# Tuning a helical minibinder against a DUF3168 domain-containing protein

The site on this DUF3168 domain-containing protein is a mostly helical surface where nonpolar, polar and charged residues sit close together. That poses a familiar chemical problem: covering nonpolar surface is generally favorable, but it also strips water from the neighboring polar groups, and a binder has to balance the two.

Target sequence: MTLEEAIRGVLIASGAVGVRIEQRINPVGEAVDRELPAIVYERISGPHDYTSDGDAGHYVVRLQLTCLADNYDDAVGLALMVKTVLTSYVGQVENITIQHIAIDNELDLPIGRADNEQSMAFGRVLDIIVWHT

Starting minibinder, 93 residues: NNKKSGKKLSLEEKVERIKQVLENAIITAKQFIKTGPLLTEYYIPKIEEAAGESEEAVKEAVKRFIKQLKLLAKSVKKFVKKMIKEIEEILAQ

This is the structural model for those sequences.
């Protein structure tokens, strides 16, 4: 399984996030139902990221999570719940051991009409860094 | 007799599954409690900034904070209902 799939699983299984979004966590660019609230994720490629000790499959990965809702306050609230769940989490998902998650940056996503002129969505973007084996 | 159907669980299996539900509930409760400080860290500076602008700006910022507390309470209630249902389903097997 990929780290993204493990993070998706942590969020879906969490009581705090899962009750709001149910199963609506998907990779950016997938053709999915636009029901809100939802989360989209994308791996952010940095320069060669796993330099912690360089052996035994230690990895440092940067992910972008976009928390989407039909109003600004709900997008903020979802992002706060996601931060709580992720920064509280240390554990194992199948064969991936998550050692640490940090919130690197947080910003509002300007919501245009690129998605749908009848569907207004507000986004709050979390850039996270995950240390894992 | 606990093995007569494909979905029958022994009492020991039921207890183990309920234990897992309760362990997840404790983790989730801790996450809900930790959300409070994050809400204050986000909203207190906005309320302070609004105090430099107008009373109406303060009122608006406080309203938005209260909305987040209501949303948190709703999430807690929904989670408790889900947990109770899970336990009832385990006991019925």
């Amino acid at each position: 399984m990929t780290l993204e799939e493990a993070i998706r699983g942590v969020l879906i299984a969490s009581g705090a996030v899962g009750v709001r979004i149910e199963q609506r966590i998907n990779p950016v660019g997938e053709a999915v139902d636009r029901e809100l609230p939802a989360i989209v994720y994308e791996r952010i490629s940095g320069p060669h990221d796993y330099t912690s000790d360089g052996d035994a499959g230690h990895y440092v990965v940067r992910l972008q999570l976009t928390c989407l809702a039909d109003n600004y306050d709900d997008a903020v609230g979802l992002a706060l719940m996601v931060k709580t769940v992720l920064t509280s989490y240390v554990g194992q998902v199948e064969n991936i051991t998550i050692q640490h998650i940090a919130i690197d940056n947080e910003l509002d996503l300007p919501i245009g009409r690129a998605d749908n002129e009848q569907s207004m969505a507000f986004g709050r973007v979390l850039d996270i860094i995950v240390w894992h084996t | 007799n606990n093995k007569k159907s494909g979905k029958k669980l022994s009492l020991e299996e039921k207890v183990e599954r309920i234990k897992q539900v309760l362990e997840n509930a404790i983790i989730t409760a801790k996450q809900f409690i930790k959300t409070g400080p994050l809400l204050t860290e986000y909203y207190i500076p906005k309320i302070e900034e609004a105090a430099g602008e107008s009373e109406e700006a303060v009122k608006e910022a406080v309203k938005r904070f209260i909305k987040q507390l209501k949303l948190l309470a709703k999430s807690v209630k929904k989670f408790v209902k889900k947990m109770i249902k899970e336990i009832e389903e385990i006991l019925a097997q």

Each trial makes one or more substitutions in the baseline, meaning the best design so far, and is compared with it. All structures and all gains or losses in binding are computed predictions, unconfirmed by experiment. The starting design has no reliably placed binding mode.

## Trial 1: Q31->R

Q31->R, in the binder's first helix, ranks worse than the baseline. A neutral amide becomes a longer, positively charged side chain, but neither version docks convincingly, so there are no dependable contacts to explain the result.

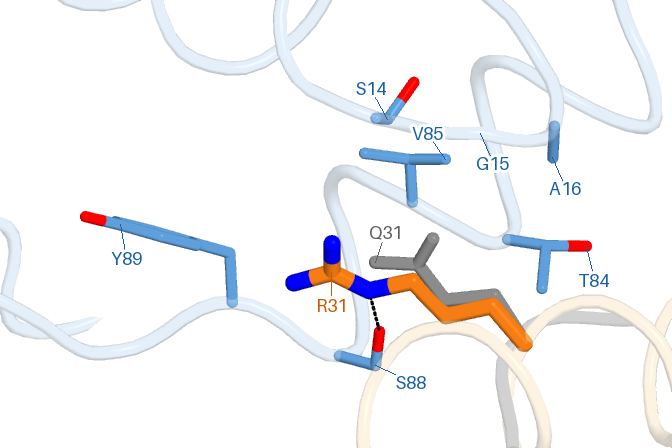
Q31->R, with the old side chain in gray, the new one in orange, and target residues including A16, T84, V85 and S88 in blue. Here and below, any dashes link polar atoms that lie close in one sampled model; only those that persist from model to model count as bonds in the text.

## Trial 2: R64->D

R64->D is predicted to be harmful. It reverses a charge on the binder's second helix and shortens the side chain. The binder's placement remains uncertain, so the loss cannot be assigned to a particular target residue.

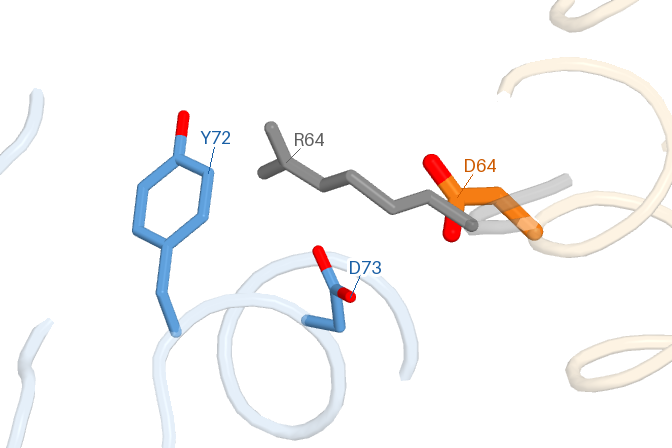
R64->D with target residues Y72 and D73.

## Trial 3: Y42->P

With Y42->P in helix 1, the design is expected to be a weaker binder. Proline removes an aromatic ring and cannot donate a helical backbone hydrogen bond. Either could matter, though neither design settles on the target well enough to tell.

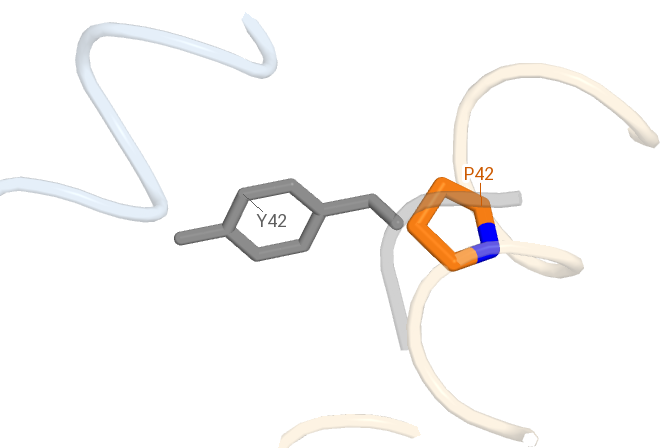
Y42->P, with the old binder overlaid on the new pose and no target residue near enough to draw.

## Trial 4: Q68->Y

Q68->Y, on helix 2, ranks worse. Exchanging a flexible amide for a bulky ring leaves the binding mode unresolved, and contacts offer no explanation. The starting sequence is still the baseline.

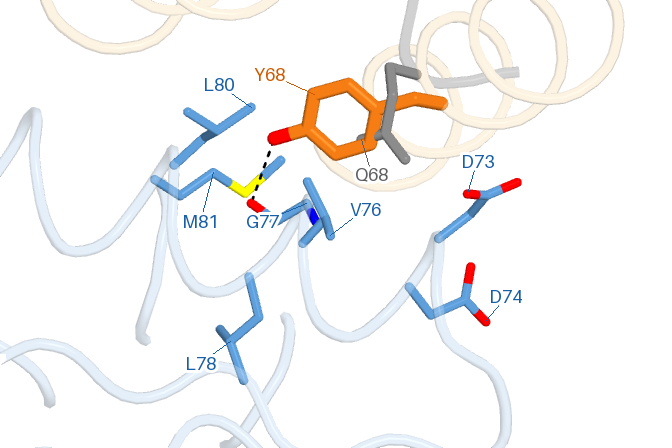
Q68->Y with target residues including D73, D74, G77 and L80.

## Trial 5: Y43->F

Y43->F, on helix 1, ranks far better and becomes the baseline. The binder now takes up a well-defined position, with its F43 lying against target D73.

The only chemical difference is the loss of a hydroxyl. One plausible reading is that the ring fits here, while the hydroxyl would be crowded or costly to bury. Without a trustworthy earlier pose for comparison, that remains an inference, and the one contact does not account for the size of the gain.

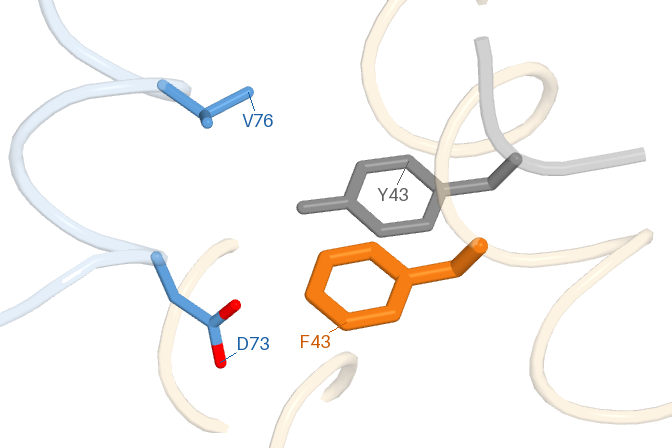
Y43->F with target residues D73 and V76.

## Trial 6: N24->M

N24->M is predicted to be very harmful. On helix 1, N24 only grazes target A13, and methionine finds no consistent partner. Two hydrogen bonds also disappear elsewhere, from binder T35 to target T84 and from binder S75 to target R20. This suggests a shift in how the binder sits, although the local contacts do not reveal why.

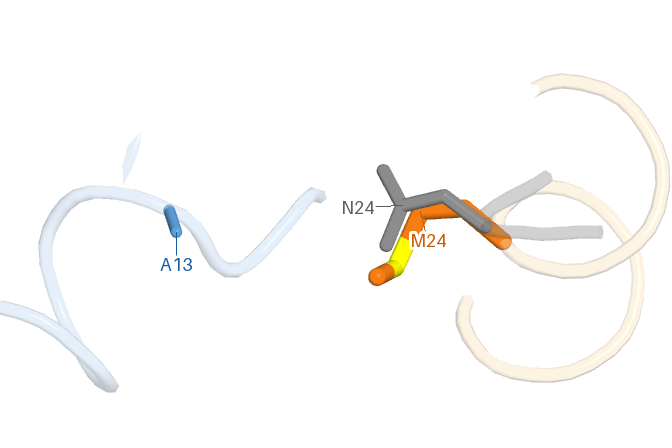
N24->M with target residue A13.

## Trial 7: L38->I and K82->E

Together, L38->I on helix 1 and K82->E on helix 2 rank far worse. In the baseline, binder L38 rests on target L80, while binder K82 brushes target I12 and V19. Afterward the binder can no longer be placed reliably. Isoleucine branches nearer the backbone and may spoil the fit between the leucines, but the charge reversal could also be responsible.

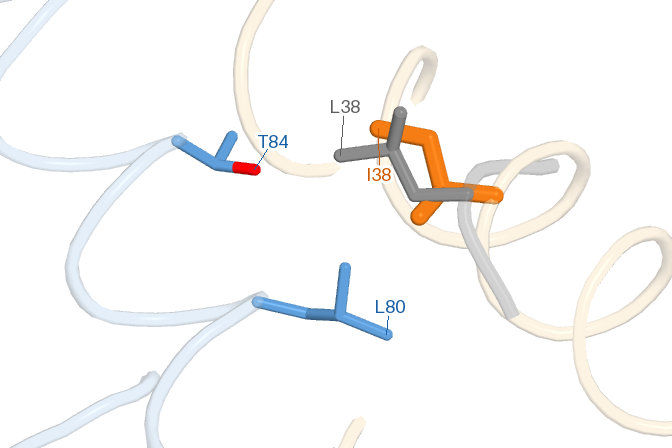
L38->I with target residues L80 and T84.

## Trial 8: F32->L and L38->K

The design carrying F32->L and L38->K, both on helix 1, is expected to be a much weaker binder. Beforehand, binder F32 covers target A16 and M81, and binder L38 meets target L80. With the substitutions, the defined binding mode is lost. Shrinking one hydrophobic side chain and putting a charge in place of another could each disrupt this nonpolar patch, and the trial does not separate them.

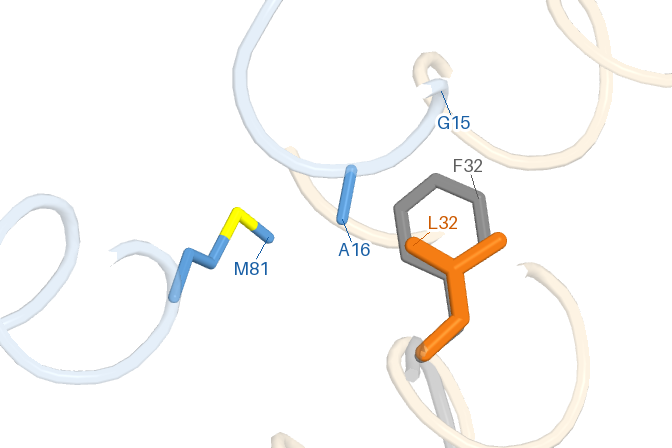
F32->L with target residues G15, A16 and M81.

## Trial 9: Q31->H and E60->D

The pair Q31->H and E60->D is predicted to be helpful, and both join the baseline. On helix 1, H31 keeps the glutamine's packing against target T84 and V85 and adds a hydrogen bond to target S88. Binder position 60, on helix 2, has no persistent target contact as either acid.

Histidine offers a flat ring for packing and nitrogens that can pair with a hydroxyl. That makes it the likelier source of the gain, but neither substitution is tested alone.

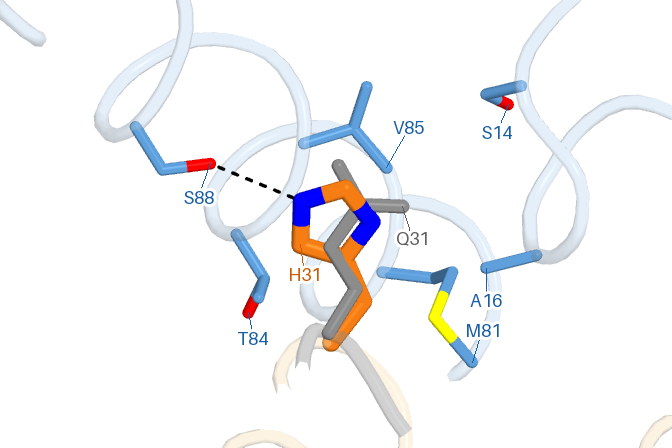
Q31->H with target residues including T84, V85 and S88.

## Trial 10: R64->S

R64->S ranks worse. In the baseline, R64 reaches from helix 2 to form a salt bridge with target D73, and serine replaces this with a hydrogen bond. Binder K46 picks up a salt bridge to D73 and binder F79 gains packing on target V19, yet these apparently do not make up for the arginine's reach and charge.

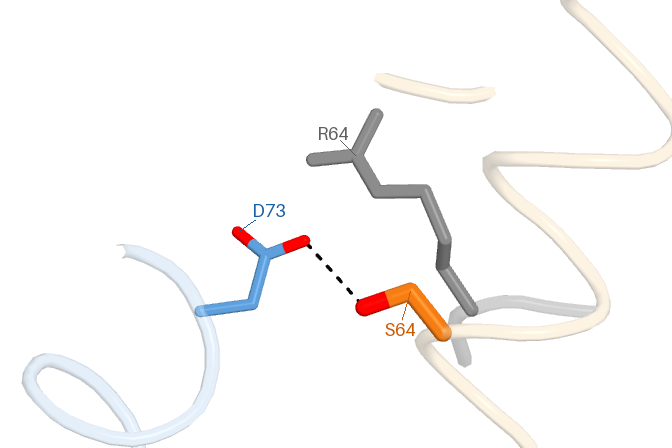
R64->S with target residue D73.

## Trial 11: Y42->I

Y42->I is predicted to be strongly harmful. The binder's tyrosine lies against target Y72 and V76 and hydrogen bonds to target D73, whereas isoleucine only skims target V76 and L80. Hydrophobicity alone seems insufficient here, probably because a short, branched side chain cannot cover the surface that a ring does.

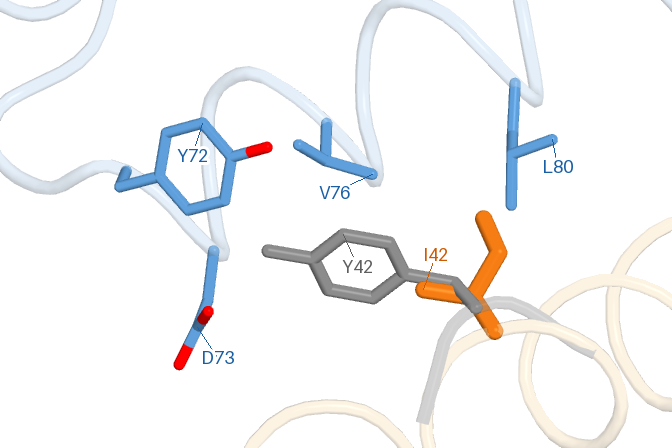
Y42->I with target residues Y72, D73, V76 and L80.

## Trial 12: R64->H

R64->H ranks far worse. The salt bridge to target D73 dwindles to a glancing contact. Histidine is shorter than arginine and mostly uncharged at neutral pH, so this fits a preference for a long cation. It also lacks the hydrogen bond that serine makes, which may contribute to the larger drop.

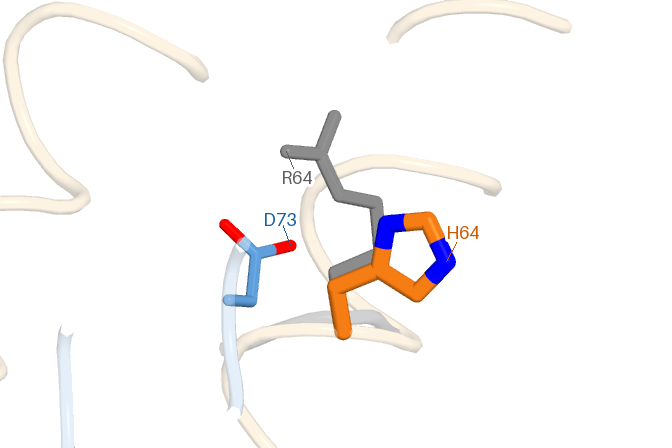
R64->H with target residue D73.

## Trial 13: F32->M and K78->E

Combining F32->M with K78->E is expected to give a weaker binder. Binder M32 retains the contact with target A16 but loses target M81. On helix 2, K78 leans on target V19, and glutamate does not maintain that contact. Binder T35 gains packing on target L80, but both substituted positions give something up, and either loss could explain the outcome.

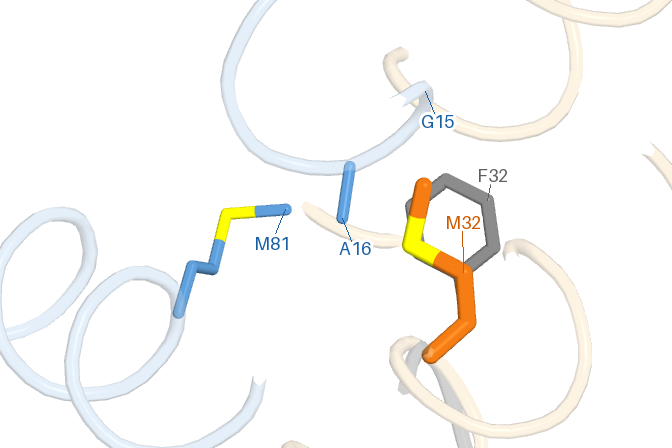
F32->M with target residues G15, A16 and M81.

## Trial 14: F32->S

F32->S is predicted to be harmful. Serine loses the packing on target A16 and scarcely reaches target M81, although binder T35 again gains contact with target L80. This trial isolates position 32, and it suggests that a small polar side chain leaves uncovered a nonpolar patch that phenylalanine suits.

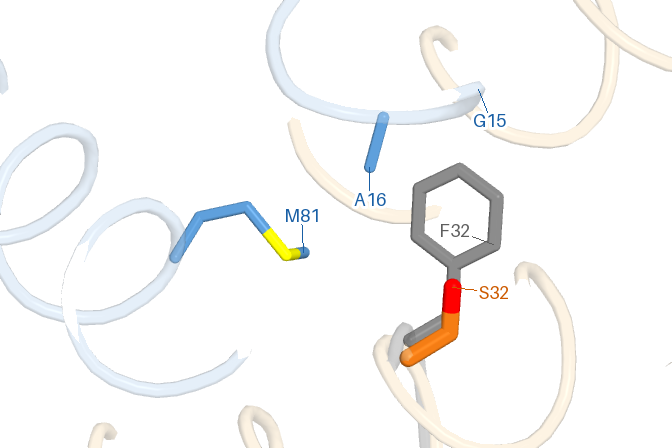
F32->S with target residues G15, A16 and M81.

## Trial 15: T35->W

T35->W, on helix 1, ranks far worse. Threonine sits against target M81, while tryptophan spreads over target R20, G77, L80 and M81. Meanwhile, binder L39 loses its packing on target L80, and binder S75 loses its hydrogen bond to target R20. The indole probably acts as a wedge, touching more of the target itself while displacing other parts of the interface.

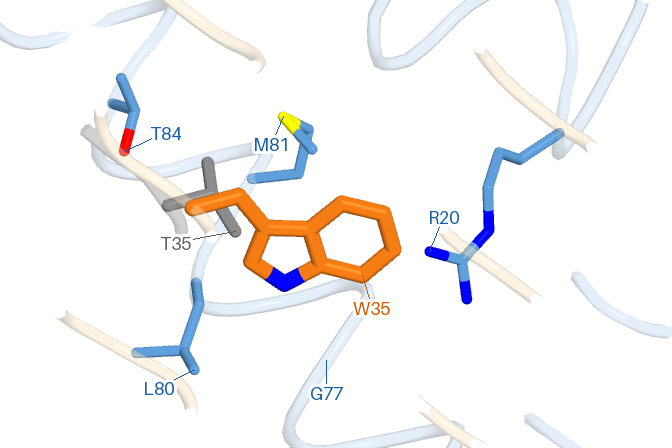
T35->W with target residues R20, G77, L80, M81 and T84.

## Trial 16: T28->A

T28->A is predicted to be harmless, ranking about level with the baseline. On helix 1, threonine contacts target G15 and A16. Alanine keeps only G15, while binder F79 gains packing on target V19. The threonine's hydroxyl and extra bulk look dispensable, but with no clear gain the baseline keeps T28.

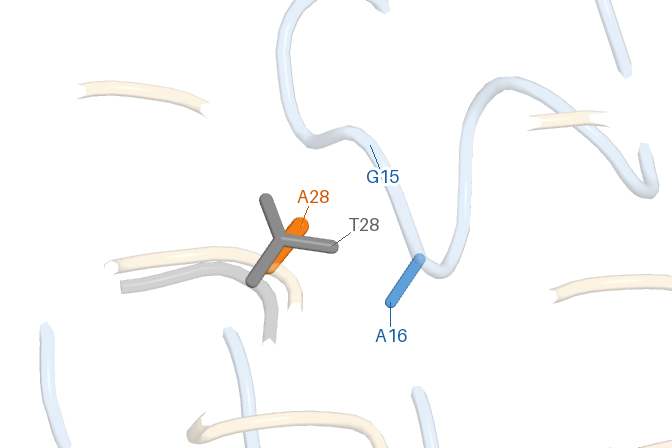
T28->A with target residues G15 and A16.

## Trial 17: S75->D

With S75->D on helix 2, the design is expected to be a stronger binder, and it becomes the baseline. Serine's hydrogen bond to target R20 gives way to a salt bridge, and the aspartate also packs against target V19 and R20. Elsewhere, binder H31 gains contact with target A16. The likely benefit is charge complementarity at a position already within reach of the arginine.

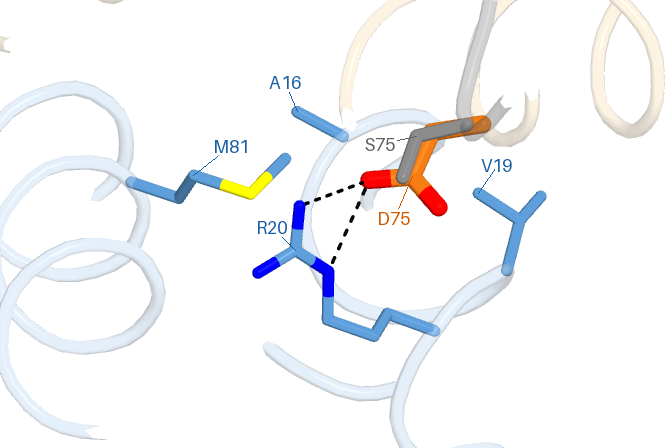
S75->D with target residues A16, V19, R20 and M81.

## Trial 18: Y42->W

Y42->W ranks about the same, so tyrosine stays. Tryptophan preserves the packing on target Y72 and V76, gives up the hydrogen bond to target D73, and adds contact with target R124. Taken with the isoleucine result, this suggests that a broad aromatic face matters most, and that the hydrogen bond can be traded for other contact.

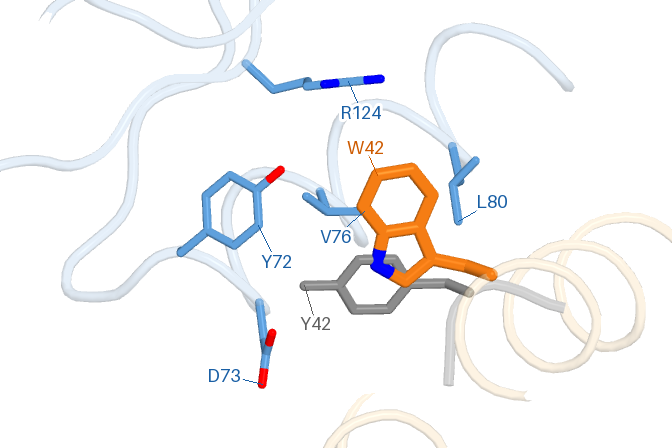
Y42->W with target residues Y72, D73, V76, L80 and R124.

## Trial 19: L71->I

L71->I, on helix 2, is predicted to be harmless but brings no clear benefit and is not kept. Both isomers make only marginal contact with target R20 and D74, and binder T28 picks up packing on target A16. Branching probably matters little where a side chain is so loosely engaged.

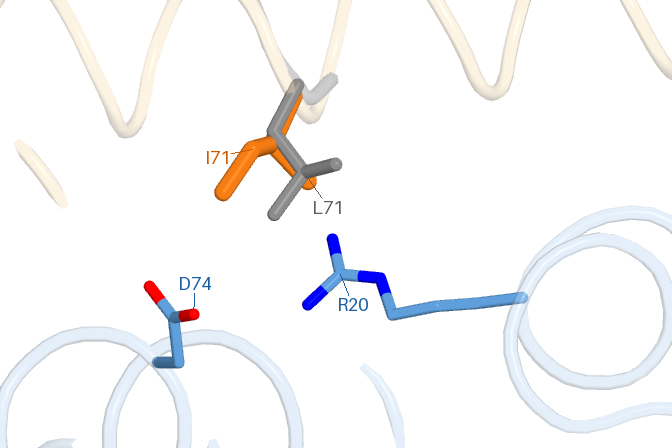
L71->I with target residues R20 and D74.

## The resulting design

The best design is the one from trial 17, which carries Y43->F, Q31->H, E60->D and S75->D. It ranks far better than the start, and its interface is predicted with confidence.

Final sequence: NNKKSGKKLSLEEKVERIKQVLENAIITAKHFIKTGPLLTEYFIPKIEEAAGESEEAVKDAVKRFIKQLKLLAKDVKKFVKKMIKEIEEILAQ

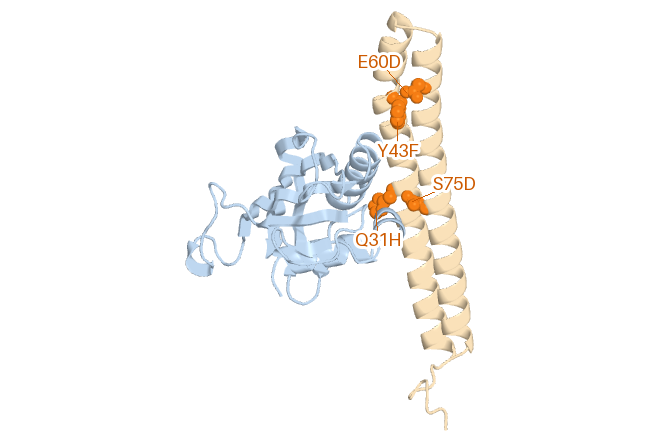
The final complex, with the target in pale blue, the binder in pale orange, and side chains that differ from the start as orange spheres.

## What this target wants from a binder

Along binder helix 1, the predictions favor closely fitted, largely nonpolar packing. Phenylalanine at 32 covers target A16 and M81, and leucines at 38 and 39 meet target L80. Position 35 suits a compact residue such as threonine, which fits against target L80 and M81 and hydrogen bonds to target T84. Position 42 favors a large aromatic, tyrosine or tryptophan, against target Y72 and V76. At 43, phenylalanine in place of tyrosine gives the largest predicted gain. Histidine at 31 combines packing with a hydrogen bond to target S88, though its benefit is seen only alongside E60->D.

Along helix 2, the predictions favor complementary charges: arginine at 64 for target D73, and aspartate at 75 for target R20. In the final model, binder Q68 also hydrogen bonds to target D74, and binder K78 and F79 rest on target V19. There is some freedom at binder positions 28 and 71, which tolerate alanine and isoleucine respectively.

The predictions argue against giving up the ring at binder position 42, replacing the arginine at 64, or placing serine at 32, tryptophan at 35 or methionine at 24. Changes at 38 also deserve caution, although they are tested only in pairs. Above all, the favored designs add contacts without disturbing the packing and polar pairs already in place.